Client: The target is a Cupin type-2 domain-containing protein from Bacteria candidate phyla.

Target sequence: MYAKKFEDTKFEEQFGNEYNILLPKEMTESLQLALVKVKRGSLTPKHTHEDEEQAYIILKGSGIVRLNDEEEKVGEGMIVYIPRETEHEIKNTGEDELTYIYVANWPSAQ

Starting nanobody, numbered sequentially: QVQLVESGGGLVQAGGSLRLSCAASGLTFSDYIMGWFRQAPGKEREFVAAIDDDGDTGYADSVKGRFTISRDNSKNTQYLQMNSLKPEDTAVYYCAALRPRSSGIIYEYDYWGQGTQVTVSS

The predicted pose of the binder on its target:
């Protein structure tokens, strides 16, 4: 059985933001989960995934999500679905840290 | 083919400043997030700063407010202005380039420079 507290998972720092790999790919058949904390004004890469669909679950703070040419303000309790082959980015536009769960599914298990 | 070449390292007294440069060749610079990493003896390589093609930046907490990253796409060059240097900043500083693309949450930089030594004396 795999059951862990967030703080007991693998921690990474990227672009000045904090990532906890809640559910690493090698432990699953097709899922990945991470907890992401984006500092105010901090860089977040925009990117496109050909073989992944994703969801963001906003736990704390506020920001803007862009999917291709669509933009939406997001905040606590919101869910964002990101289809495959969709350019996307999320930015912290609030005064506080933006915290969300990243969920990905990739049927090819890569 | 792709080369990242750092310059501007050296010896400086605590409280001083240095400016690092990284010239890139063999890539389309505007497609890349550019970054600086450092590695002190006996420690793992650590993130310092990054800048994307839109000019958005990210910094490690240990350097925020003291270091400034910038880029000049017309010269295929990024810069790290390091102010208020401390002995703890002593390390080899590496330029890195990342083309954002698919594959999970953890980004791996595609290209790395050879590094430039920064030594901060007390």
């Amino acid at each position: 059985m795999y059951a862990k507290k967030f703080e007991d998972t693998k921690f990474e720092e990227q672009f000045g933001n904090e990532y906890n790999i809640l559910l690493p790919k090698e432990m699953t058949e097709s899922l990945q989960l991470a907890l992401v904390k984006v500092k105010r004004g901090s860089l977040t890469p925009k990117h496109t995934h050909e073989d992944e669909e994703q969801a963001y679950i906003i736990l704390k703070g506020s920001g803007i999500v862009r999917l291709n040419d669509e933009e939406e303000k997001v905040g606590e309790g919101m869910i964002v679905y990101i289809p495959r082959e969709t350019e996307h980015e999320i930015k912290n536009t609030g005064e506080d840290e933006l915290t969300y769960i990243y969920v990905a599914n990739w049927p090819s298990a890569q | 083919q792709v080369q990242l070449v750092e310059s501007g390292g050296g010896l400086v007294q605590a409280g001083g400043s240095l400016r690092l440069s990284c010239a890139a060749s063999g890539l389309t610079f505007s497609d890349y997030i550019m970054g600086w990493f450092r590695q002190a003896p006996g420690k793992e390589r650590e993130f310092v700063a990054a800048i994307d093609d839109d000019g958005d930046t990210g910094y490690a907490d240990s350097v925020k407010g003291r270091f400034t990253i910038s880029r000049d796409n017309s010269k295929n060059t990024q810069y790290l202005q390091m102010n208020s240097l401390k002995p703890e900043d002593t390390a080899v500083y590496y330029c890195a380039a990342l083309r954002p693309r698919s594959s999970g949450i953890i980004y791996e930089y595609d290209y790395w420079g050879q590094g430039t030594q920064v030594t901060v004396s007390s």

Consultant: Every structure and binding effect here is a computed judgment from a structure prediction model, not a measurement.

Client: What happens with S102K, Y107T and Y109T in the binder's CDR3?

Consultant: Y107 packs against the target's F15 and P45 and hydrogen-bonds to its H47 and Q14. S102 grazes target T48 to E50, and Y109 grazes F15. Predicted affinity is about unchanged, so the starting design remains the incumbent. T107 keeps F15 and the backbone bond to Q14, while K102 gains a backbone bond to target H49. Gains may offset losses, but neither tyrosine seems indispensable.

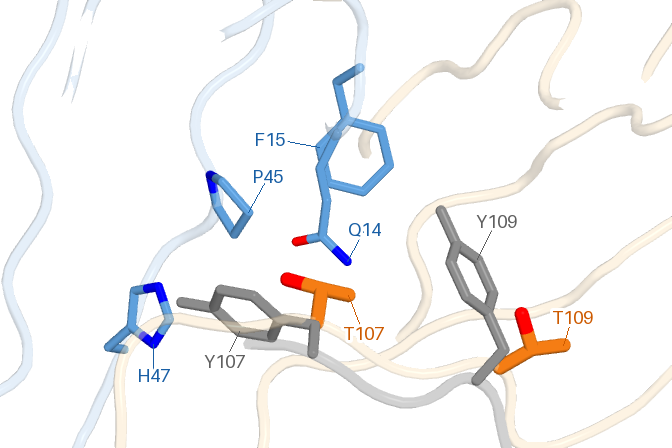
Y107T and Y109T, with old side chains gray, new ones orange, and target Q14, F15, P45 and H47 blue. Dashes in these pictures mark polar contacts in a single prediction; some don't hold up in repeat predictions, and the text doesn't count them.

Client: What about A50Q, I105A and Y109F?

Consultant: I105 sits against the target's strand residues Y19, Q32, A34 and Y102. Binder A50, in CDR2, brushes target F15 and L43, and Y109 brushes F15. This design is expected to be a much weaker binder. No reliable pose emerges, though alanine plausibly leaves the strand patch underfilled.

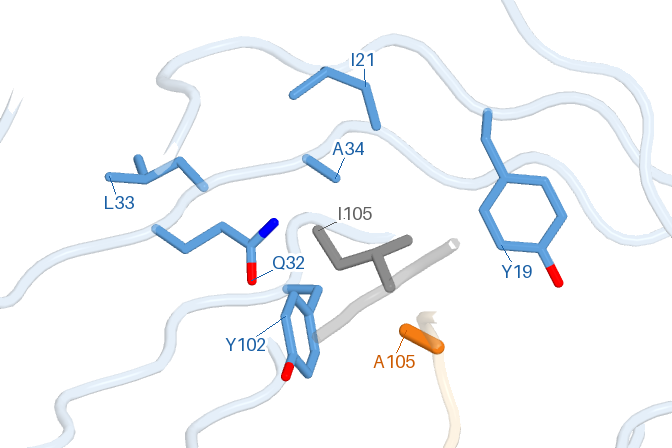
I105A, overlaid on the incumbent's pose, with target Y19, Q32, A34 and Y102.

Client: And D52E, D54R and Y59D, all in CDR2?

Consultant: D52 rests on target L43, D54 forms a salt bridge with target K46, and Y59 skims target F15 and G16. Predicted affinity decreases sharply. The new pose is uncertain, but arginine at 54 would replace an attraction to K46 with a repulsion, which may contribute.

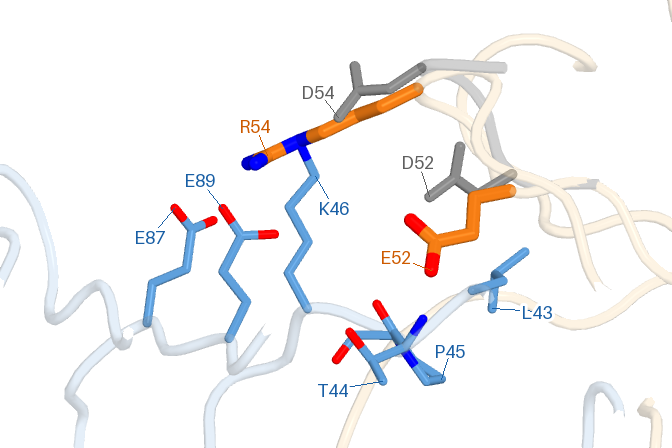
D52E and D54R, overlaid on the incumbent's pose, near target L43, K46 and E89.

Client: How do D53L, Y59F and I106T fare?

Consultant: In CDR3, I106 lies against target E12, Q14 and I21. D53 has no lasting contact, and Y59 only skims the surface. The design ranks far lower. T106 trades I21 for target Y19, and binder D56 and L98 lose their packing. A smaller, polar residue may suit position 106 poorly, although the other mutations could share the blame.

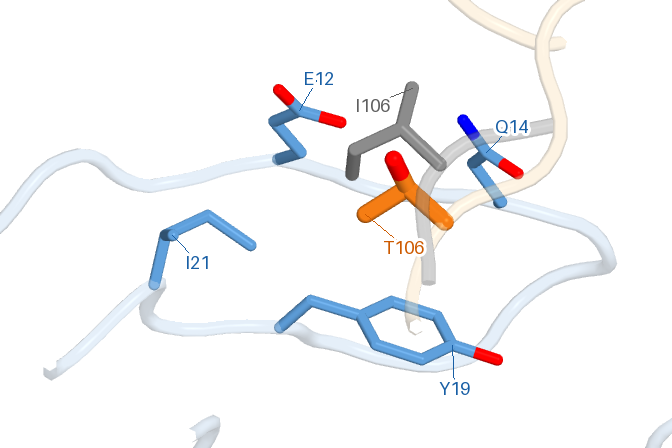
I106T beside target E12, Q14, Y19 and I21.

Client: What do D52I and S102T do?

Consultant: D52 leans on target L43, while S102 lightly touches the target's T48 to E50 loop. This design is predicted to bind far more weakly. Without a dependable pose, the contacts cannot say why.

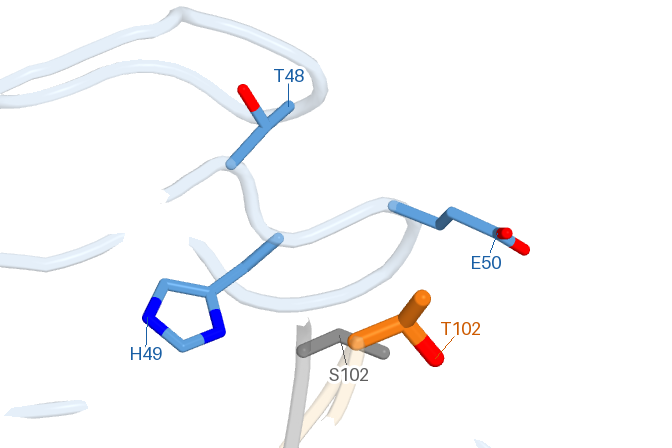
S102T near target T48, H49 and E50.

Client: And R99E with Y109F, in CDR3?

Consultant: R99 has no stable target contact, and Y109 just reaches target F15. Predicted affinity decreases. F109 packs more fully against F15, but binder I33 loses that contact, and binder D54 now lies near the like-charged target E89. The added negative charge at 99 might act indirectly, perhaps by altering the loop's shape.

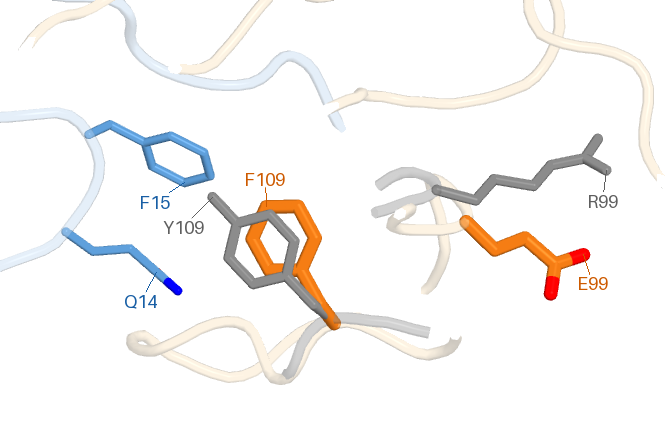
Y109F and R99E with target Q14 and F15.

Client: What comes of G104S and I106V?

Consultant: G104, in CDR3, sits loosely among target K25, Q32, H49, E52 and Y102, while I106 covers target E12, Q14 and I21. The design is expected to be a weaker binder. S104 only grazes Q32, and V106 loses Q14. Valine may be too short, and the loop may need glycine's backbone freedom.

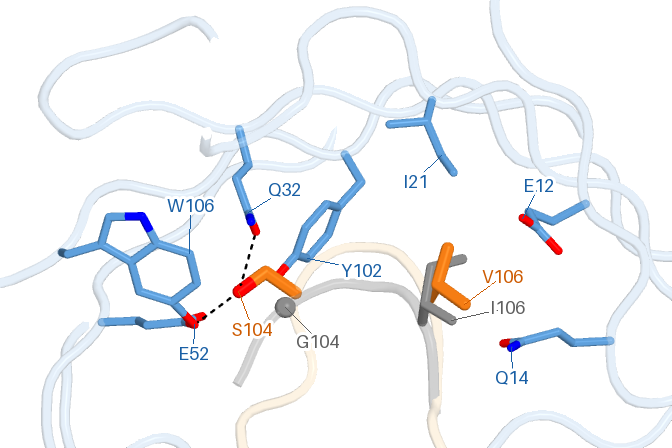
I106V and G104S with target E12, Q14, I21 and Q32.

Client: What about T57F and G58W in CDR2?

Consultant: T57 makes a backbone-to-backbone hydrogen bond with target L43, and G58 scarcely reaches target F15, S42 and L43. This design is predicted to bind more tightly and becomes the incumbent. W58 packs against the target's F15, L43 and P45 and hydrogen-bonds to the L43 backbone, while F57 merely brushes L43. Binder P100 and R101 also engage the target's H47 to E50 loop. Tryptophan probably helps by covering a hydrophobic patch while supplying a hydrogen-bond donor, though its effect is not separated from that of F57.

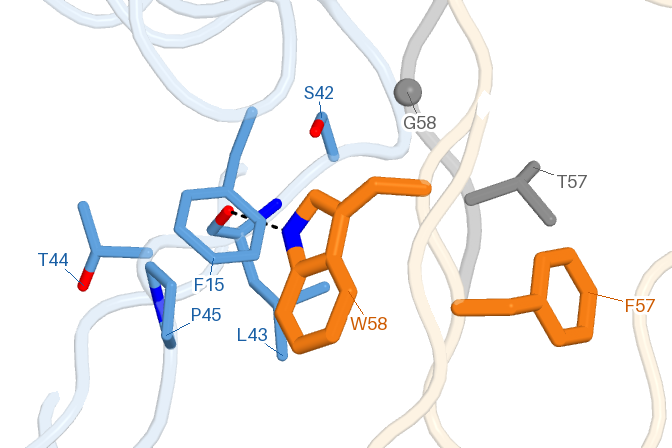
G58W and T57F with target F15, S42, L43 and P45.

Client: On that background, what do P100G and G104R do?

Consultant: P100 rests on target H47 and pairs backbones with target T48. The G104 backbone bonds to target E52. Predicted affinity decreases greatly. G100 keeps the T48 bond but loses the packing, R104 makes only glancing contacts, and binder I106 and Y107 lose interactions with target Q14. Removing a rigid proline and replacing a flexible glycine probably reshapes CDR3.

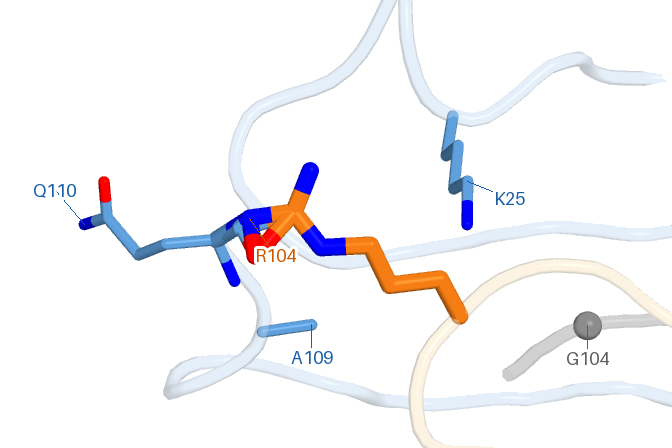
G104R, with the incumbent overlaid on the new pose, near target K25, A109 and Q110.

Client: And F57L, P100A and G104A?

Consultant: F57 brushes target L43, P100 holds target H47 and T48, and G104 bonds to target E52. The design ranks far lower than the incumbent. L57 still brushes L43, but A100 has no steady contact and A104 only grazes H47. Binder R101 and S102 also lose their bonds to the target's T48 to E50 loop, suggesting that even small substitutions can unseat this stretch.

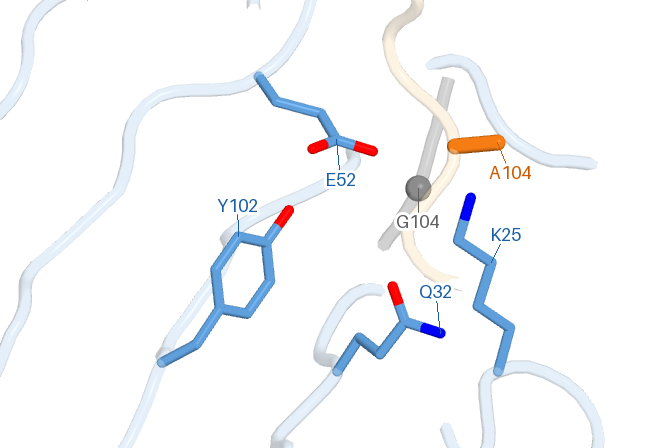
G104A with target K25, Q32, E52 and Y102.

Client: How does W58F with Y109V compare?

Consultant: W58 covers target F15, L43 and P45 and bonds to the L43 backbone, while Y109 skims F15. This is expected to be a much weaker binder, and no trustworthy pose emerges. Phenylalanine is smaller and lacks tryptophan's ring NH, so aromatic character alone may be insufficient, though Y109V could also matter.

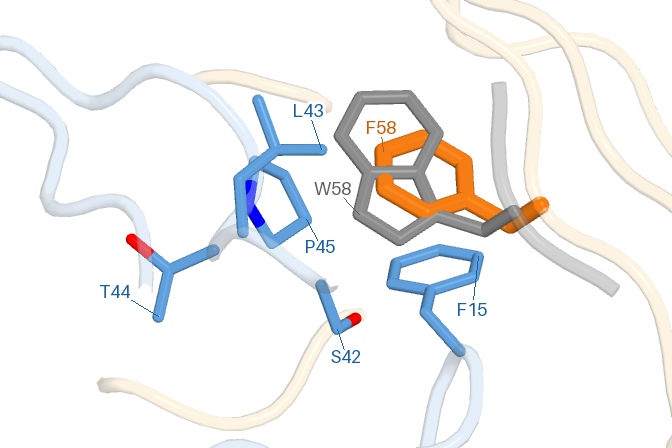
W58F beside target F15, L43 and P45.

Client: What about P100Q and I105L?

Consultant: P100 sits on target H47 and bonds to T48. I105 fills the patch at target Y19, Q32, A34 and Y102, with backbone bonds to Q14 and Q32. The design is predicted to bind much more weakly. Q100 hydrogen-bonds along target K46 to T48, but L105 retains only packing against Q32 and Y102, and binder I106 loses target E12 and Q14. Leucine's different branching may fit the strands poorly, or the loop may miss proline's rigidity.

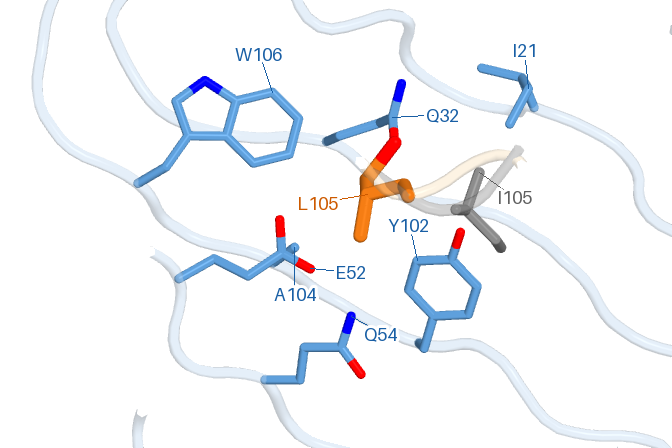
I105L with target I21, Q32, E52 and Y102.

Client: And S102I, I105M and Y107M?

Consultant: S102 bonds through its backbone to target T48 and H49. I105 occupies that same strand patch, and Y107 lies against target Q14, F15, P45 and H47. Predicted affinity increases, making this the incumbent. I102 keeps the T48 bond and packs against H47 and H49. M105 gives up target Y19 but adds I21 and L33 to Q32, A34 and Y102. M107 retains P45, H47 and the backbone bond to Q14, and binder R101 gains a salt bridge with target E85. Flexible, unbranched methionine may follow the strands better while isoleucine adds packing, but no single mutation can be credited.

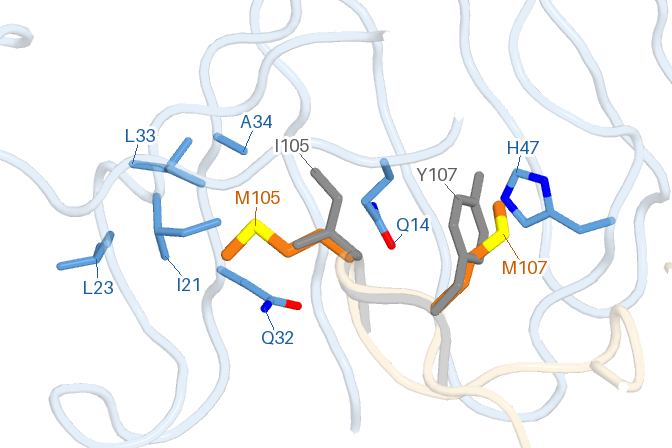
I105M and Y107M with target Q14, I21, Q32, L33, A34 and H47.

Client: From there, what do L98T, G104I and Y109D do?

Consultant: In CDR3, L98 packs against target F15, Y109 grazes it, and G104 bonds to target E52. The design ranks far lower. The pose shifts, I104 lands on target Q32, A34 and Y102, and although T98 still touches F15, binder W58 loses it. I104 may be competing for the patch that binder M105 occupies in the incumbent.

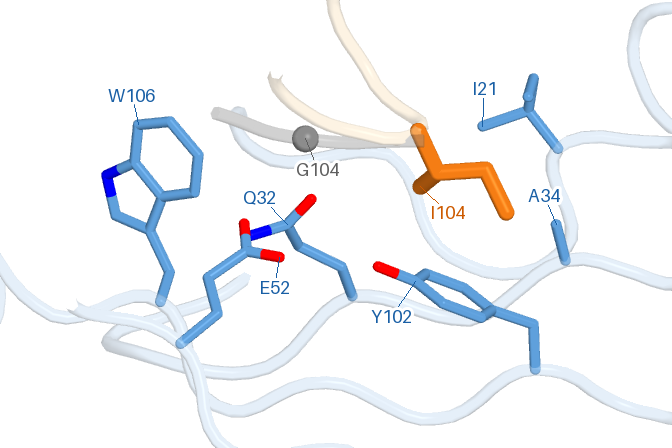
G104I with target Q32, A34, E52 and Y102.

Client: How about P100D and R101T?

Consultant: P100 contacts target H47 and T48, while R101 lies along target E50 and pairs with E85. Predicted affinity decreases steeply. D100 keeps the T48 bond and T101 still touches E50, but the H47 packing and the salt bridge disappear. Making the loop more negative beside two target glutamates is probably unfavorable, as is losing the proline.

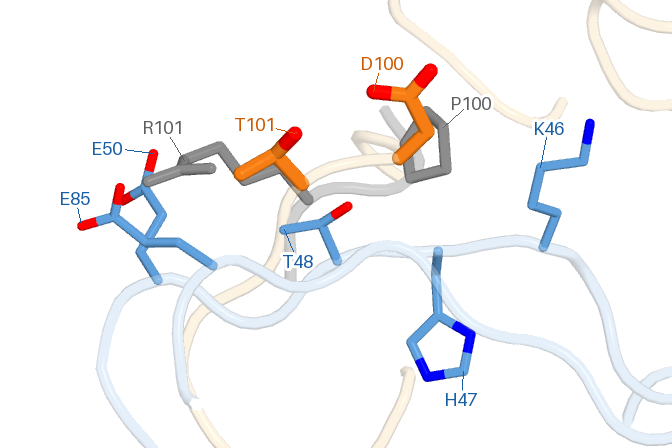
R101T and P100D with target H47, T48, E50 and E85.

Client: What happens with R101Y, I106L and M107L?

Consultant: R101 engages target E50 and E85, I106 covers target E12, Q14 and I21, and M107 rests on target P45 and H47. The design ranks about level, so the incumbent stays. Y101 packs against target T48, E50 and E85 and hydrogen-bonds to E85, perhaps standing in for the salt bridge. Both leucines keep the earlier contacts, with L106 adding target Y19 and L107 adding target F15, so similarly sized hydrophobic residues seem tolerated.

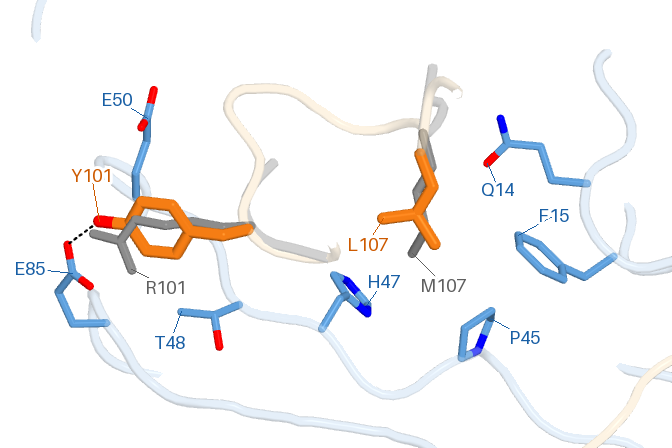
M107L and R101Y with target F15, P45, H47, E50 and E85.

Client: And W58G with M107Y?

Consultant: Both restore starting residues. W58 spans target F15, L43 and P45, and M107 touches P45 and H47. This design is predicted to bind far more weakly. G58 hardly reaches the patch, and binder P100 loses target H47 and T48. Since Y107 makes ample contacts, the missing tryptophan is the likelier cause, and the retained F57 apparently cannot compensate.

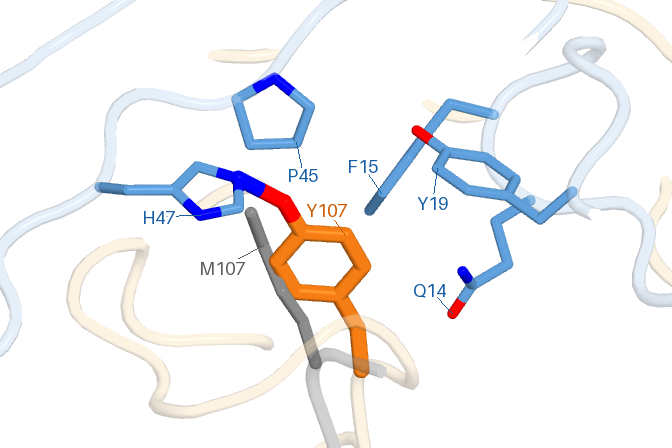
M107Y with target Q14, F15, P45 and H47.

Client: What about R101Q and Y109I?

Consultant: R101 packs against target E50 and forms the salt bridge with E85, while Y109 brushes target F15. The design is expected to be a much weaker binder. The pose shifts, Q101 only grazes target H47 to H49, and I109 has no steady contact. Binder P100, I102 and G104 lose their backbone bonds, so the link to E85 may help position CDR3, although Y109I could contribute.

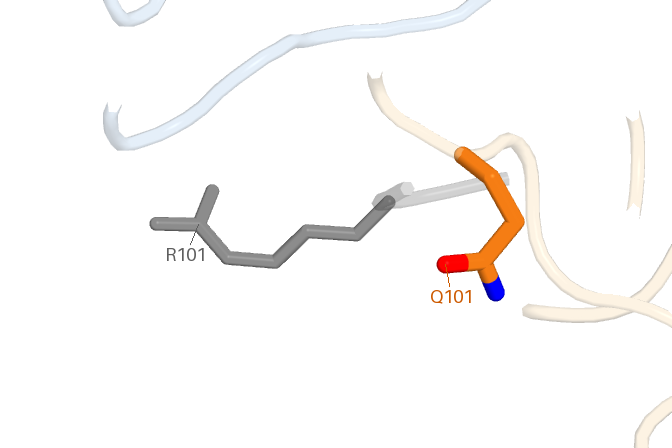
R101Q, with the incumbent overlaid on the new pose and no target residue close enough to draw.

Client: Which design is best overall?

Consultant: The one carrying T57F, G58W, S102I, I105M and Y107M. It is predicted to bind more tightly than the start, with moderate confidence in the modelled interface.

Its sequence is: QVQLVESGGGLVQAGGSLRLSCAASGLTFSDYIMGWFRQAPGKEREFVAAIDDDGDFWYADSVKGRFTISRDNSKNTQYLQMNSLKPEDTAVYYCAALRPRISGMIMEYDYWGQGTQVTVSS

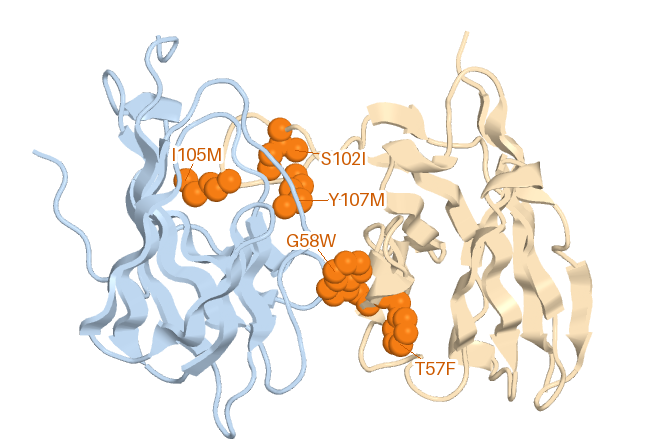
The final complex, with the target pale blue, the binder pale orange and side chains that differ from the start as orange spheres.

Client: So what does this target want from a binder?

Consultant: The mutations come in groups, so each preference is an inference. The predictions favor tryptophan at binder position 58, covering target F15, L43 and P45 and bonding to the L43 backbone. In CDR3 they favor hydrophobic side chains: isoleucine at 102 against target H47 and H49, methionine at 105 on the strands, isoleucine or leucine at 106, and methionine or leucine at the fairly tolerant 107. Position 101 does best with a long side chain that reaches target E85, such as arginine or tyrosine.

They also favor keeping binder P100 and G104, which appear to shape the backbone for bonds to target T48 and E52, and binder D54 opposite target K46. They disfavor shrinking 58, 105 or 106, placing leucine at 105, adding a side chain at 104, and introducing negative charge at 99 or 100.